Mutating an antibody Fv against a bacterial general stress protein

The target was a bacterial general stress protein containing an FMN-binding split barrel domain.

Target sequence (its residues carry no prefix): MRDAEKTVGNMIDKLKTAFIGSIDSEGFPNMKAMLQPRKREGIKTIYLTTNTSSMRVAQYRENNHACIYFCDTRFFRGVMLRGTMEVLTDPASKEMIWQEGDTMYYPEGVTDPDYCVLKFTAISGRFYSNFKSESFAVE

Starting Fv (heavy chain H: and light chain L:, each numbered sequentially): VH: QVQLQQSGPGLVKPSGTLSLTCAVSGASISKDDILSWVRQSPGRGLEWIGGILRSGRTNYSPSLKSRVTMSVDQPKNQFSLHLTSVTAADTAVYYCARRKGRGDYWGQGTLVTVSS VL: DIQLTQSPSSLSVSVGDRVTITCRASQAVGYRGAWYQQKPGKAPKLLLYALSRRQSGVPSRFSGSGSGTDFTLTISSLQPEDFATYYCQHAYGLVFFGGGTKVEIK

A model of the two together, with the target as the first chain:
Amino acid sequence: MRDAEKTVGNMIDKLKTAFIGSIDSEGFPNMKAMLQPRKREGIKTIYLTTNTSSMRVAQYRENNHACIYFCDTRFFRGVMLRGTMEVLTDPASKEMIWQEGDTMYYPEGVTDPDYCVLKFTAISGRFYSNFKSESFAVE
Amino acid sequence: QVQLQQSGPGLVKPSGTLSLTCAVSGASISKDDILSWVRQSPGRGLEWIGGILRSGRTNYSPSLKSRVTMSVDQPKNQFSLHLTSVTAADTAVYYCARRKGRGDYWGQGTLVTVSS
Amino acid sequence: DIQLTQSPSSLSVSVGDRVTITCRASQAVGYRGAWYQQKPGKAPKLLLYALSRRQSGVPSRFSGSGSGTDFTLTISSLQPEDFATYYCQHAYGLVFFGGGTKVEIK
Repeated sequence: MRDAEKTVGNMIDKLKTAFIGSIDSEGFPNMKAMLQPRKREGIKTIYLTTNTSSMRVAQYRENNHACIYFCDTRFFRGVMLRGTMEVLTDPASKEMIWQEGDTMYYPEGVTDPDYCVLKFTAISGRFYSNFKSESFAVE
Repeated sequence: QVQLQQSGPGLVKPSGTLSLTCAVSGASISKDDILSWVRQSPGRGLEWIGGILRSGRTNYSPSLKSRVTMSVDQPKNQFSLHLTSVTAADTAVYYCARRKGRGDYWGQGTLVTVSS
Repeated sequence: DIQLTQSPSSLSVSVGDRVTITCRASQAVGYRGAWYQQKPGKAPKLLLYALSRRQSGVPSRFSGSGSGTDFTLTISSLQPEDFATYYCQHAYGLVFFGGGTKVEIK
């Protein structure tokens, strides 16, 4: 892959769905479809929203090992990023990614206790295209 | 003090359109407001009709979605409900409501009767 | 869609009684449970939101709790002004109300 940051970054910006992976208390992988990430810093850090009361938050608090997958609907192209997930509830983080329309789901607004931020930090990834795959490090 | 004042006709013919307006005084409609319509009838209790944001983004009750339109008029500081193809089952007291964080404000209620 | 089942549908009680009203949702509610009070001829009034947080001006005799699919409203010592109909609510993008519980004087 010529430039992982450019290629993967473009995929993150364009694709409307992210798939996140977590580990449950029995050690089995769990997966959930998520809305498009709210913000990224390169491909190293990716921010999503979720409900504080959700199963994924409980799982990441016990085991922060995570992945995020982006699937390009234009055939056989995808990327998995492997890393860690941190649950953030501080006001600055919540303000940072708050969007209009969230009020429909979080009636107390940005301070709603069931609104939290997931901060994903990538360590490595694997790109899939044209029946080939390539691993890369994330710096 | 924030107040919600409702207006609109209290009698609507079957197959017609129910139209109500809620005027907000004491505060401007903000981006954090959820503006709602709720109705109440003796046989069905409280029923949420829909909510709208200042931007025009809406969510409607699934059972009413095909017949409901809501709108916000920011210059007039008002929001409105339109319910089409009404029948006697739509006879109810209609309330507008505003939720902003902890703030909970309701209009006075308007009895709308659907009758020939 | 979430269905909310309130129980009981009515109560005949005396001033000073402890009242408990239960709301059962068809799905887990998180922090999305609320309780409204309505007196005849008046609009509903928010009592509790986020399961247990009291709205400003709501007396401390009103309390709420819940987990999973069930949440409750408790009035620790009923006062004359508490005779009313109570509705539970769940709101998460869409809004659903319970069928109501009428609290009447015995």

All structures and binding outcomes described here were computed by a model, and none was measured.

1. The first step was H:D32L+L:Y92N. H:D32 in CDR-H1 only grazed T103, whereas L:Y92 in CDR-L3 hydrogen-bonded to N51 and lay against Y105. The variant scored far below the starting Fv, which remained the working design. No reliable pose emerged. Asparagine was probably too short to replace both tyrosine contacts, although the two mutations were not separated.

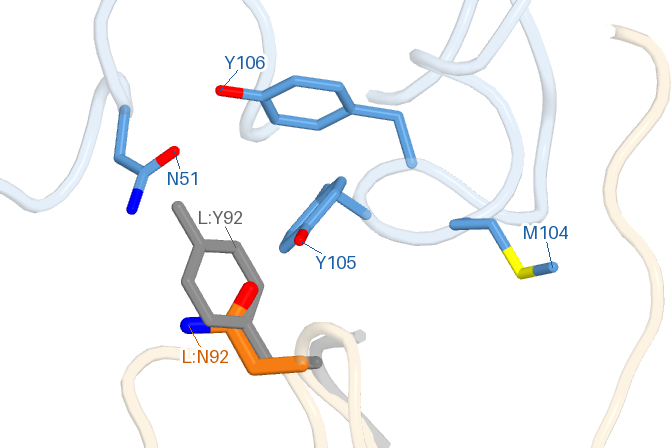
L:Y92N overlaid on the earlier pose near N51 and Y105, with the old side chain gray, the new one orange and target residues blue. In every panel, a dashed line is a polar contact in that particular model; the text follows the consensus of the predictions, so the two can differ.

2. Next came L:R32L+L:Y49N. L:R32 in CDR-L1 formed a salt bridge with D114, hydrogen-bonded to the Y105 backbone and leaned on Y106; the framework residue L:Y49 contacted E108. Predicted binding was sharply reduced, and the Fv could not be placed with confidence. A leucine side chain offers neither charge nor a hydrogen-bond donor, a likely part of the loss.

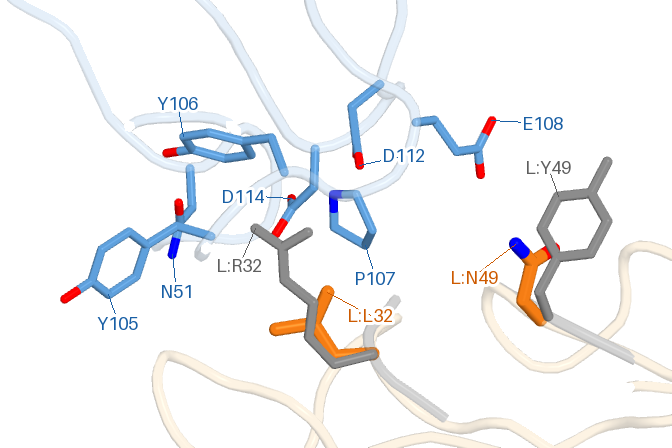
L:R32L+L:Y49N superimposed on the earlier pose, with Y105, E108 and D114.

3. H:D32K+H:R57I changed the aspartate that grazed T103 and a CDR-H2 arginine resting on G101. This pair scored above the start and became the working design. H:K32 still only brushed T103, while H:I57 settled against E100. Removing a negative charge near an acidic stretch of the target may have helped, as may the compact isoleucine, but neither could be credited alone.

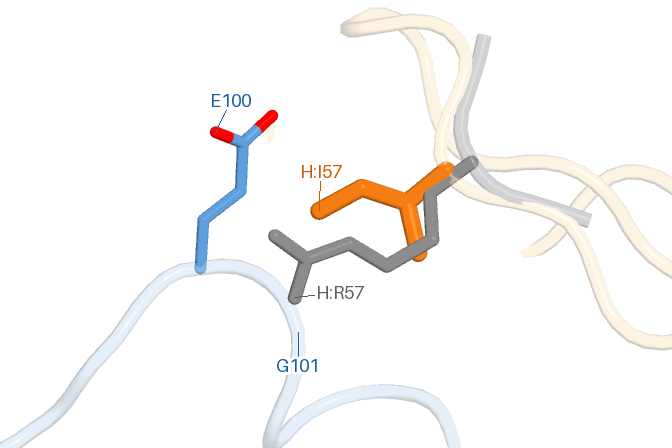
H:R57I beside target residues E100 and G101.

4. In H:I52M+H:G101K, the CDR-H2 isoleucine had marginal contact with M104, and the CDR-H3 glycine shared a backbone hydrogen bond with P107. Predicted binding was essentially unchanged, so the pair was not kept. H:M52 stayed marginal, H:K101 lay against E108, and H:I57 gained contact with the target's G101. The added packing perhaps offset the lost backbone bond.

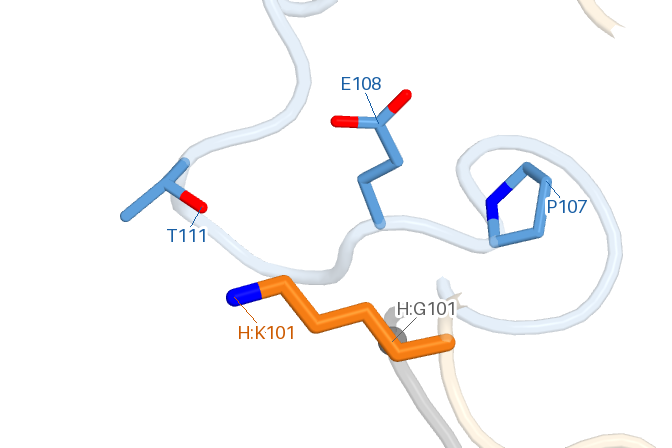
H:G101K with P107, E108 and T111.

5. L:Y31L+L:R54L replaced a CDR-L1 tyrosine lying against D114 and a CDR-L2 arginine with no lasting target contact. Predicted binding was improved, and both mutations were carried forward. L:L31 now touched S53, while L:L54 stayed out of contact. The smaller leucine may have fitted better between the target's loops, though an indirect effect of L:R54L was also possible.

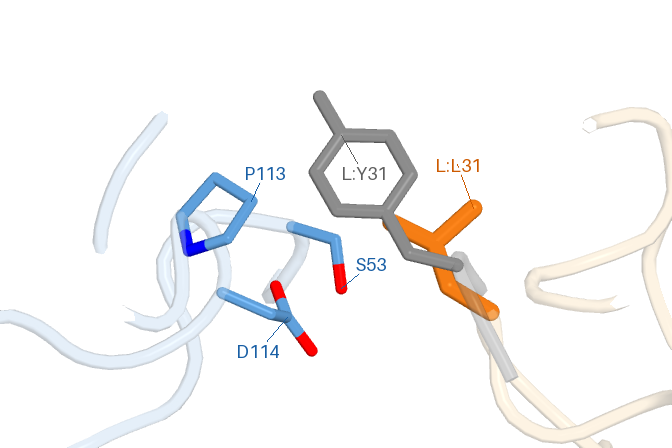
L:Y31L among S53, P113 and D114.

6. L:L31F+L:Y92W enlarged two side chains: the leucine on S53, and the tyrosine that hydrogen-bonded to N51 and lay against both N51 and Y105. The result scored far below the working design. L:F31 reached S53 and D114, and L:W92 touched N51, Y105 and Y106 without the hydrogen bond. L:R32 also lost a hydrogen bond to N51, while gaining a salt bridge with D112. More aromatic surface apparently could not substitute for the tyrosine hydroxyl.

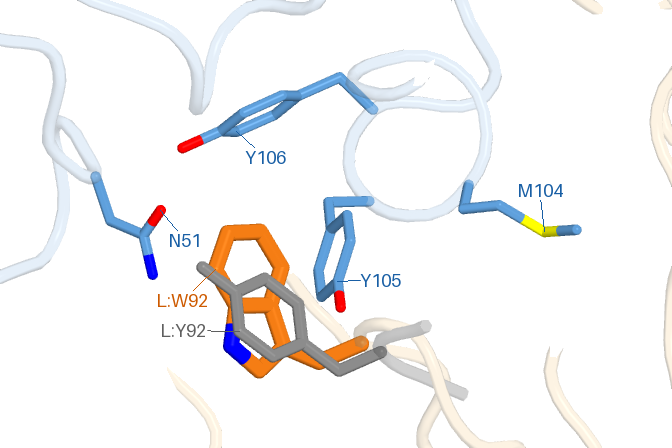
L:Y92W next to N51, Y105 and Y106.

7. H:G101K+L:Y92T altered the glycine bonded to P107 and the tyrosine spanning N51 and Y105. Predicted binding was greatly reduced, with no dependable pose. Since H:G101K had been tolerated in step 4, the likelier cause was threonine, whose hydroxyl sits much closer to the backbone than that of tyrosine.

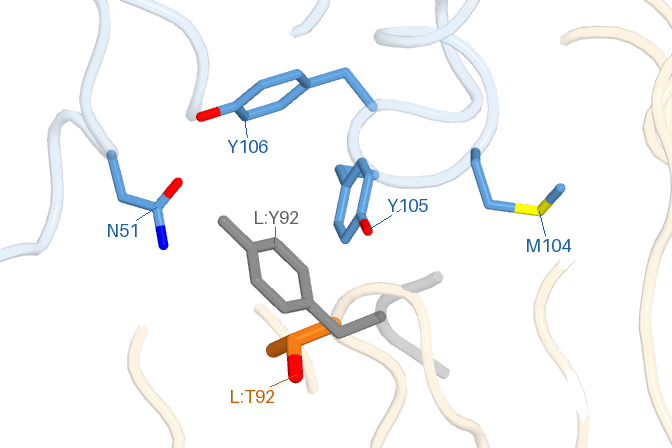
L:Y92T with N51, M104 and Y105.

8. H:S55T+L:L31D exchanged a CDR-H2 serine that hydrogen-bonded to E100 and the leucine on S53. The variant scored about level with the working design and was not adopted. Its pose was different: H:T55 brushed K14, and L:D31 had no persistent partner. The tie therefore said little about whether either mutation suited the original site.

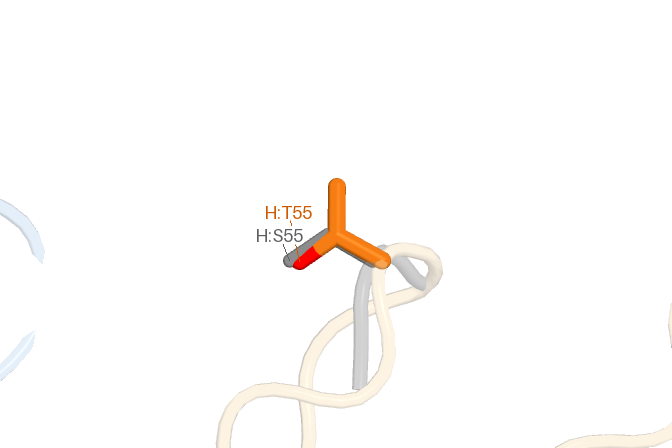
H:S55T with the old binder overlaid on the new pose, and no target residue near enough to draw.

9. L:Y92W+L:G93W changed neighbours in CDR-L3, the tyrosine at N51 and Y105 and a glycine whose backbone hydrogen-bonded to that of M104. The pair scored far below the working design and gave no trustworthy pose. Two bulky indoles probably crowded a loop that had approached the target backbone closely, and the tyrosine hydroxyl was again missing.

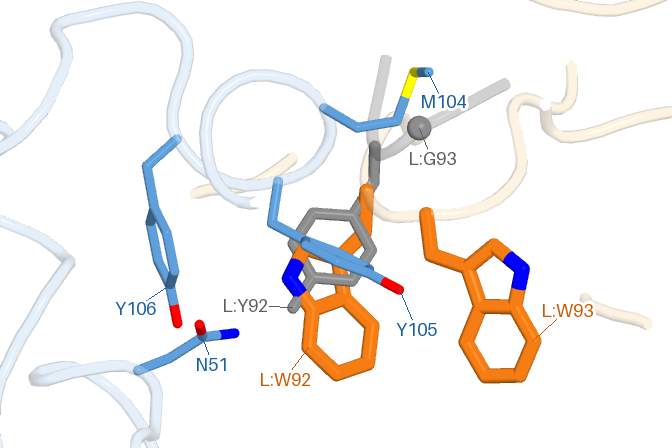
L:Y92W+L:G93W near N51, M104 and Y105.

10. In H:S55G+L:R32Q, the serine had bonded to E100, while the arginine had paired with D114 and hydrogen-bonded to N51 and the Y105 backbone. Predicted binding was severely reduced, and the placement of the Fv became uncertain. Glutamine can donate hydrogen bonds but cannot form a salt bridge, and glycine has no hydroxyl, so two polar anchors were plausibly lost together.

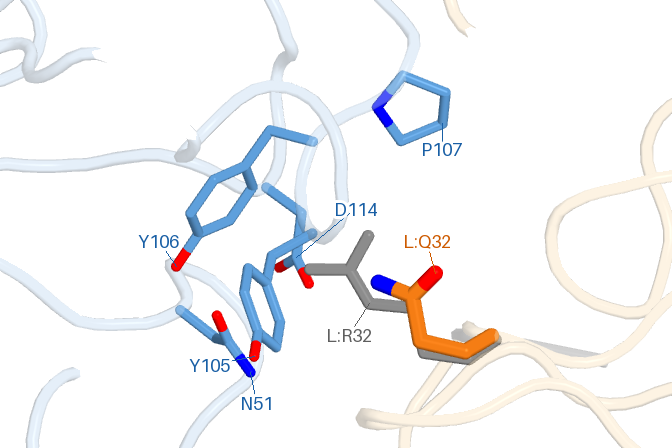
L:R32Q laid over the earlier pose beside N51, Y105 and D114.

11. H:T58F+H:G101N replaced a CDR-H2 threonine that skimmed M104 and the glycine bonded to P107. This variant scored far below the working design. Without a credible pose, no contacts could explain the drop; either larger side chain might have distorted its own loop.

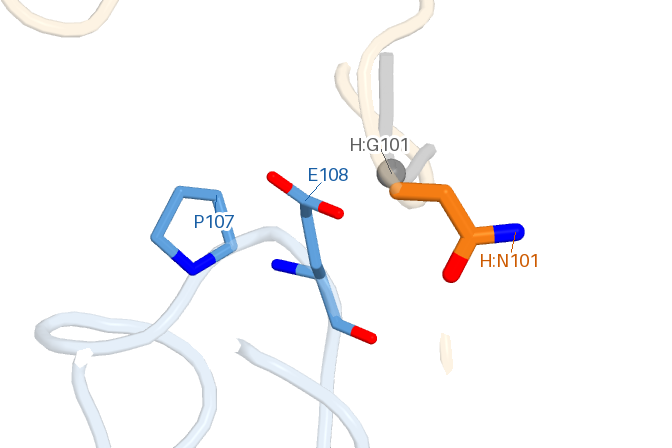
H:G101N overlaid on the earlier pose near P107 and E108.

12. H:I52G+L:R32F removed an isoleucine at the edge of M104 and the arginine engaging N51, Y105, Y106 and D114. A large reduction in predicted binding followed, and no pose was convincing. Like leucine and glutamine, phenylalanine offered D114 no positive partner, a likely common cause. The new glycine may also have loosened CDR-H2.

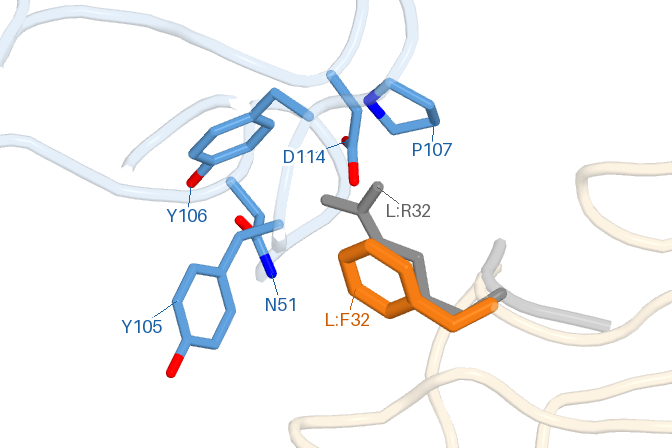
L:R32F superimposed on the earlier pose with Y105, Y106 and D114.

13. H:I34T+L:L31D made two nonpolar positions polar. H:I34 in CDR-H1 had nestled against T103, M104 and P107, and L:L31 against S53. The pair scored far below the working design and could not be positioned reliably. Threonine probably covered the largely nonpolar patch less well, while aspartate may have been repelled by the nearby D114.

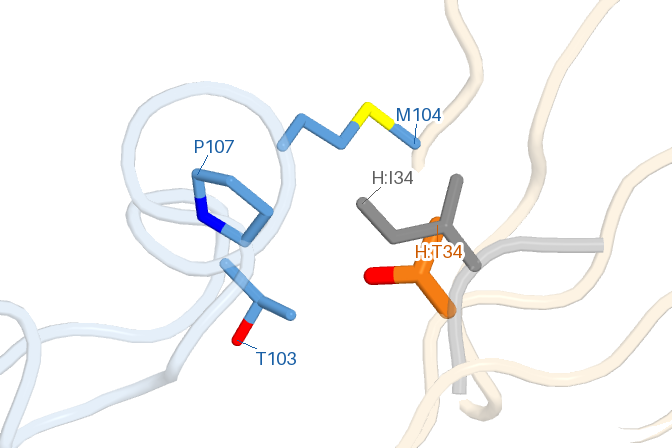
H:I34T laid over the earlier pose at T103, M104 and P107.

14. H:K32Y+H:R99L replaced two basic residues with only glancing contacts, the lysine with T103 and the CDR-H3 arginine with P107. Predicted binding was reduced. H:Y32 reached W98 and L:Y49 regained contact with E108, but H:L99 made no steady contact. Losing two positive charges beside an acidic surface may have outweighed the extra packing.

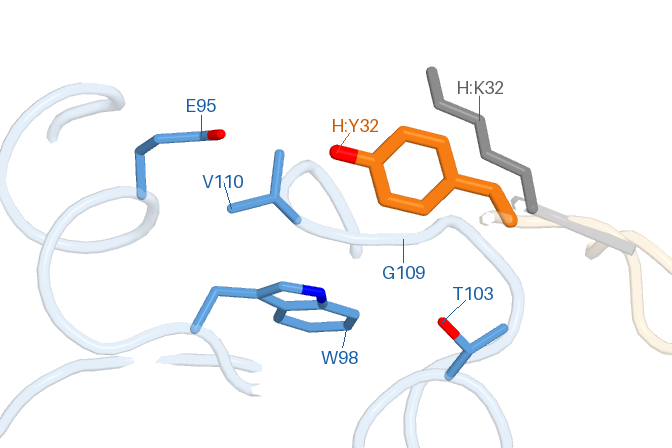
H:K32Y with E95, W98 and T103.

15. H:R54Y+L:R32K changed a CDR-H2 arginine without a stable target contact and the CDR-L1 arginine at N51, Y105, Y106 and D114. The variant scored above the working design and replaced it. L:K32 kept the D114 salt bridge and the Y105 backbone bond but gave up N51 and Y106, and H:R99 moved into fuller contact with P107. H:Y54 made no lasting contact. Lysine seemingly preserved the interactions that mattered, though the contacts did not clearly explain the gain.

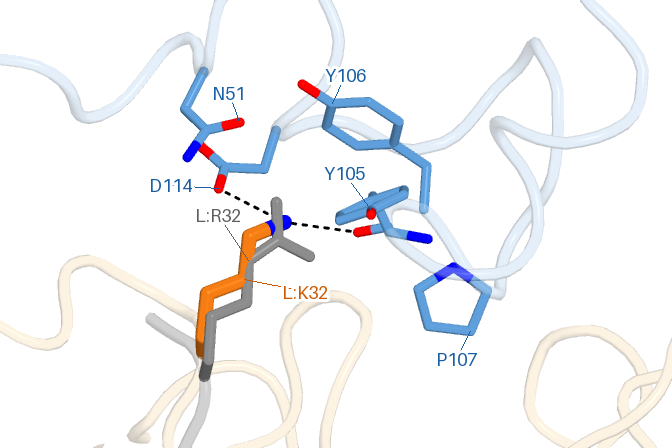
L:R32K beside N51, Y105 and D114.

16. H:L53K+H:S55N altered the CDR-H2 leucine covering G101, T103 and M104 and the serine bonded to E100. Predicted binding was strongly reduced, leaving no well-defined pose. Burying a lysine against this uncharged helical patch was probably costly despite the acidic surroundings, and asparagine may have matched E100 less well than serine.

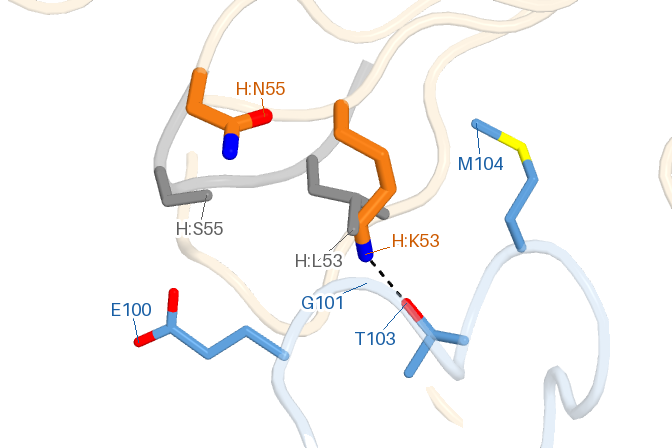
H:L53K+H:S55N with target residues E100, G101, T103 and M104.

17. In H:T58S+H:N59L, both CDR-H2 residues had faced M104, the threonine faintly and the asparagine more closely. The pair scored far below the working design. H:S58 still skimmed M104 and H:L59 touched both M104 and Y105, but L:Y92 lost its hydrogen bond and its packing against N51 and Y105. The leucine may have displaced the tyrosine, gaining one contact at the expense of more valuable ones on the other chain.

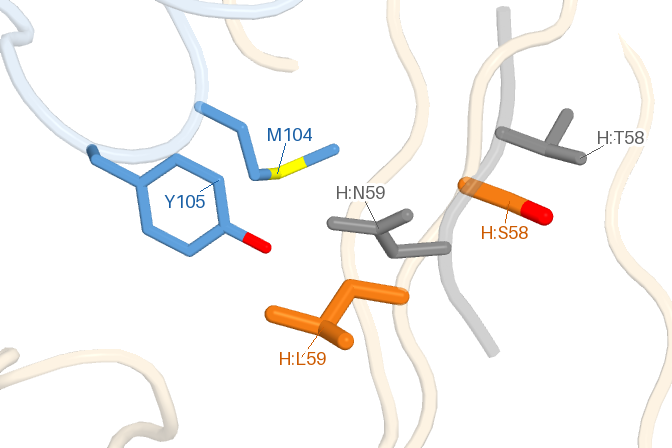
H:T58S+H:N59L next to M104 and Y105.

The best design overall came from step 15 and carried H:D32K+H:R54Y+H:R57I+L:Y31L+L:R32K+L:R54L. It scored far above the starting Fv, and its interface was predicted with moderate confidence.

Final sequence: VH: QVQLQQSGPGLVKPSGTLSLTCAVSGASISKKDILSWVRQSPGRGLEWIGGILYSGITNYSPSLKSRVTMSVDQPKNQFSLHLTSVTAADTAVYYCARRKGRGDYWGQGTLVTVSS VL: DIQLTQSPSSLSVSVGDRVTITCRASQAVGLKGAWYQQKPGKAPKLLLYALSRLQSGVPSRFSGSGSGTDFTLTISSLQPEDFATYYCQHAYGLVFFGGGTKVEIK

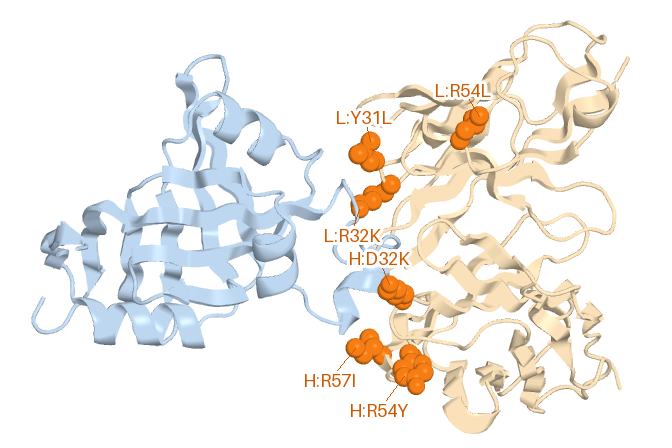
The whole final complex, with the target pale blue, the binder pale orange and side chains that differ from the start as orange spheres.

The predictions favored a binder that covered the helical patch around T103 and M104 with nonpolar side chains and met the surrounding acids with polar or positive ones. H:I34 and H:L53 supplied the aliphatic cover, H:S55 offered a hydroxyl to E100, and H:R102 and L:R53, neither of them varied, formed salt bridges with E108. Glycines at H:101 and L:93 made backbone hydrogen bonds to P107 and M104.

Because mutations always came in pairs, preferences at single positions remained inferences. The most consistent were tyrosine at L:92, reaching both N51 and Y105, and a positive residue at L:32 opposite D114, with lysine in the best design. Predicted gains came from pairs that preserved these anchors while changing the rim, including aliphatic residues at H:57 and L:31. The predictions disfavored pairs that neutralized L:32, replaced L:Y92, put polar residues at H:34 or H:53, or crowded CDR-L3, whether from L:93 or from H:59. Extra contacts did not improve predicted binding when an existing anchor was lost in exchange.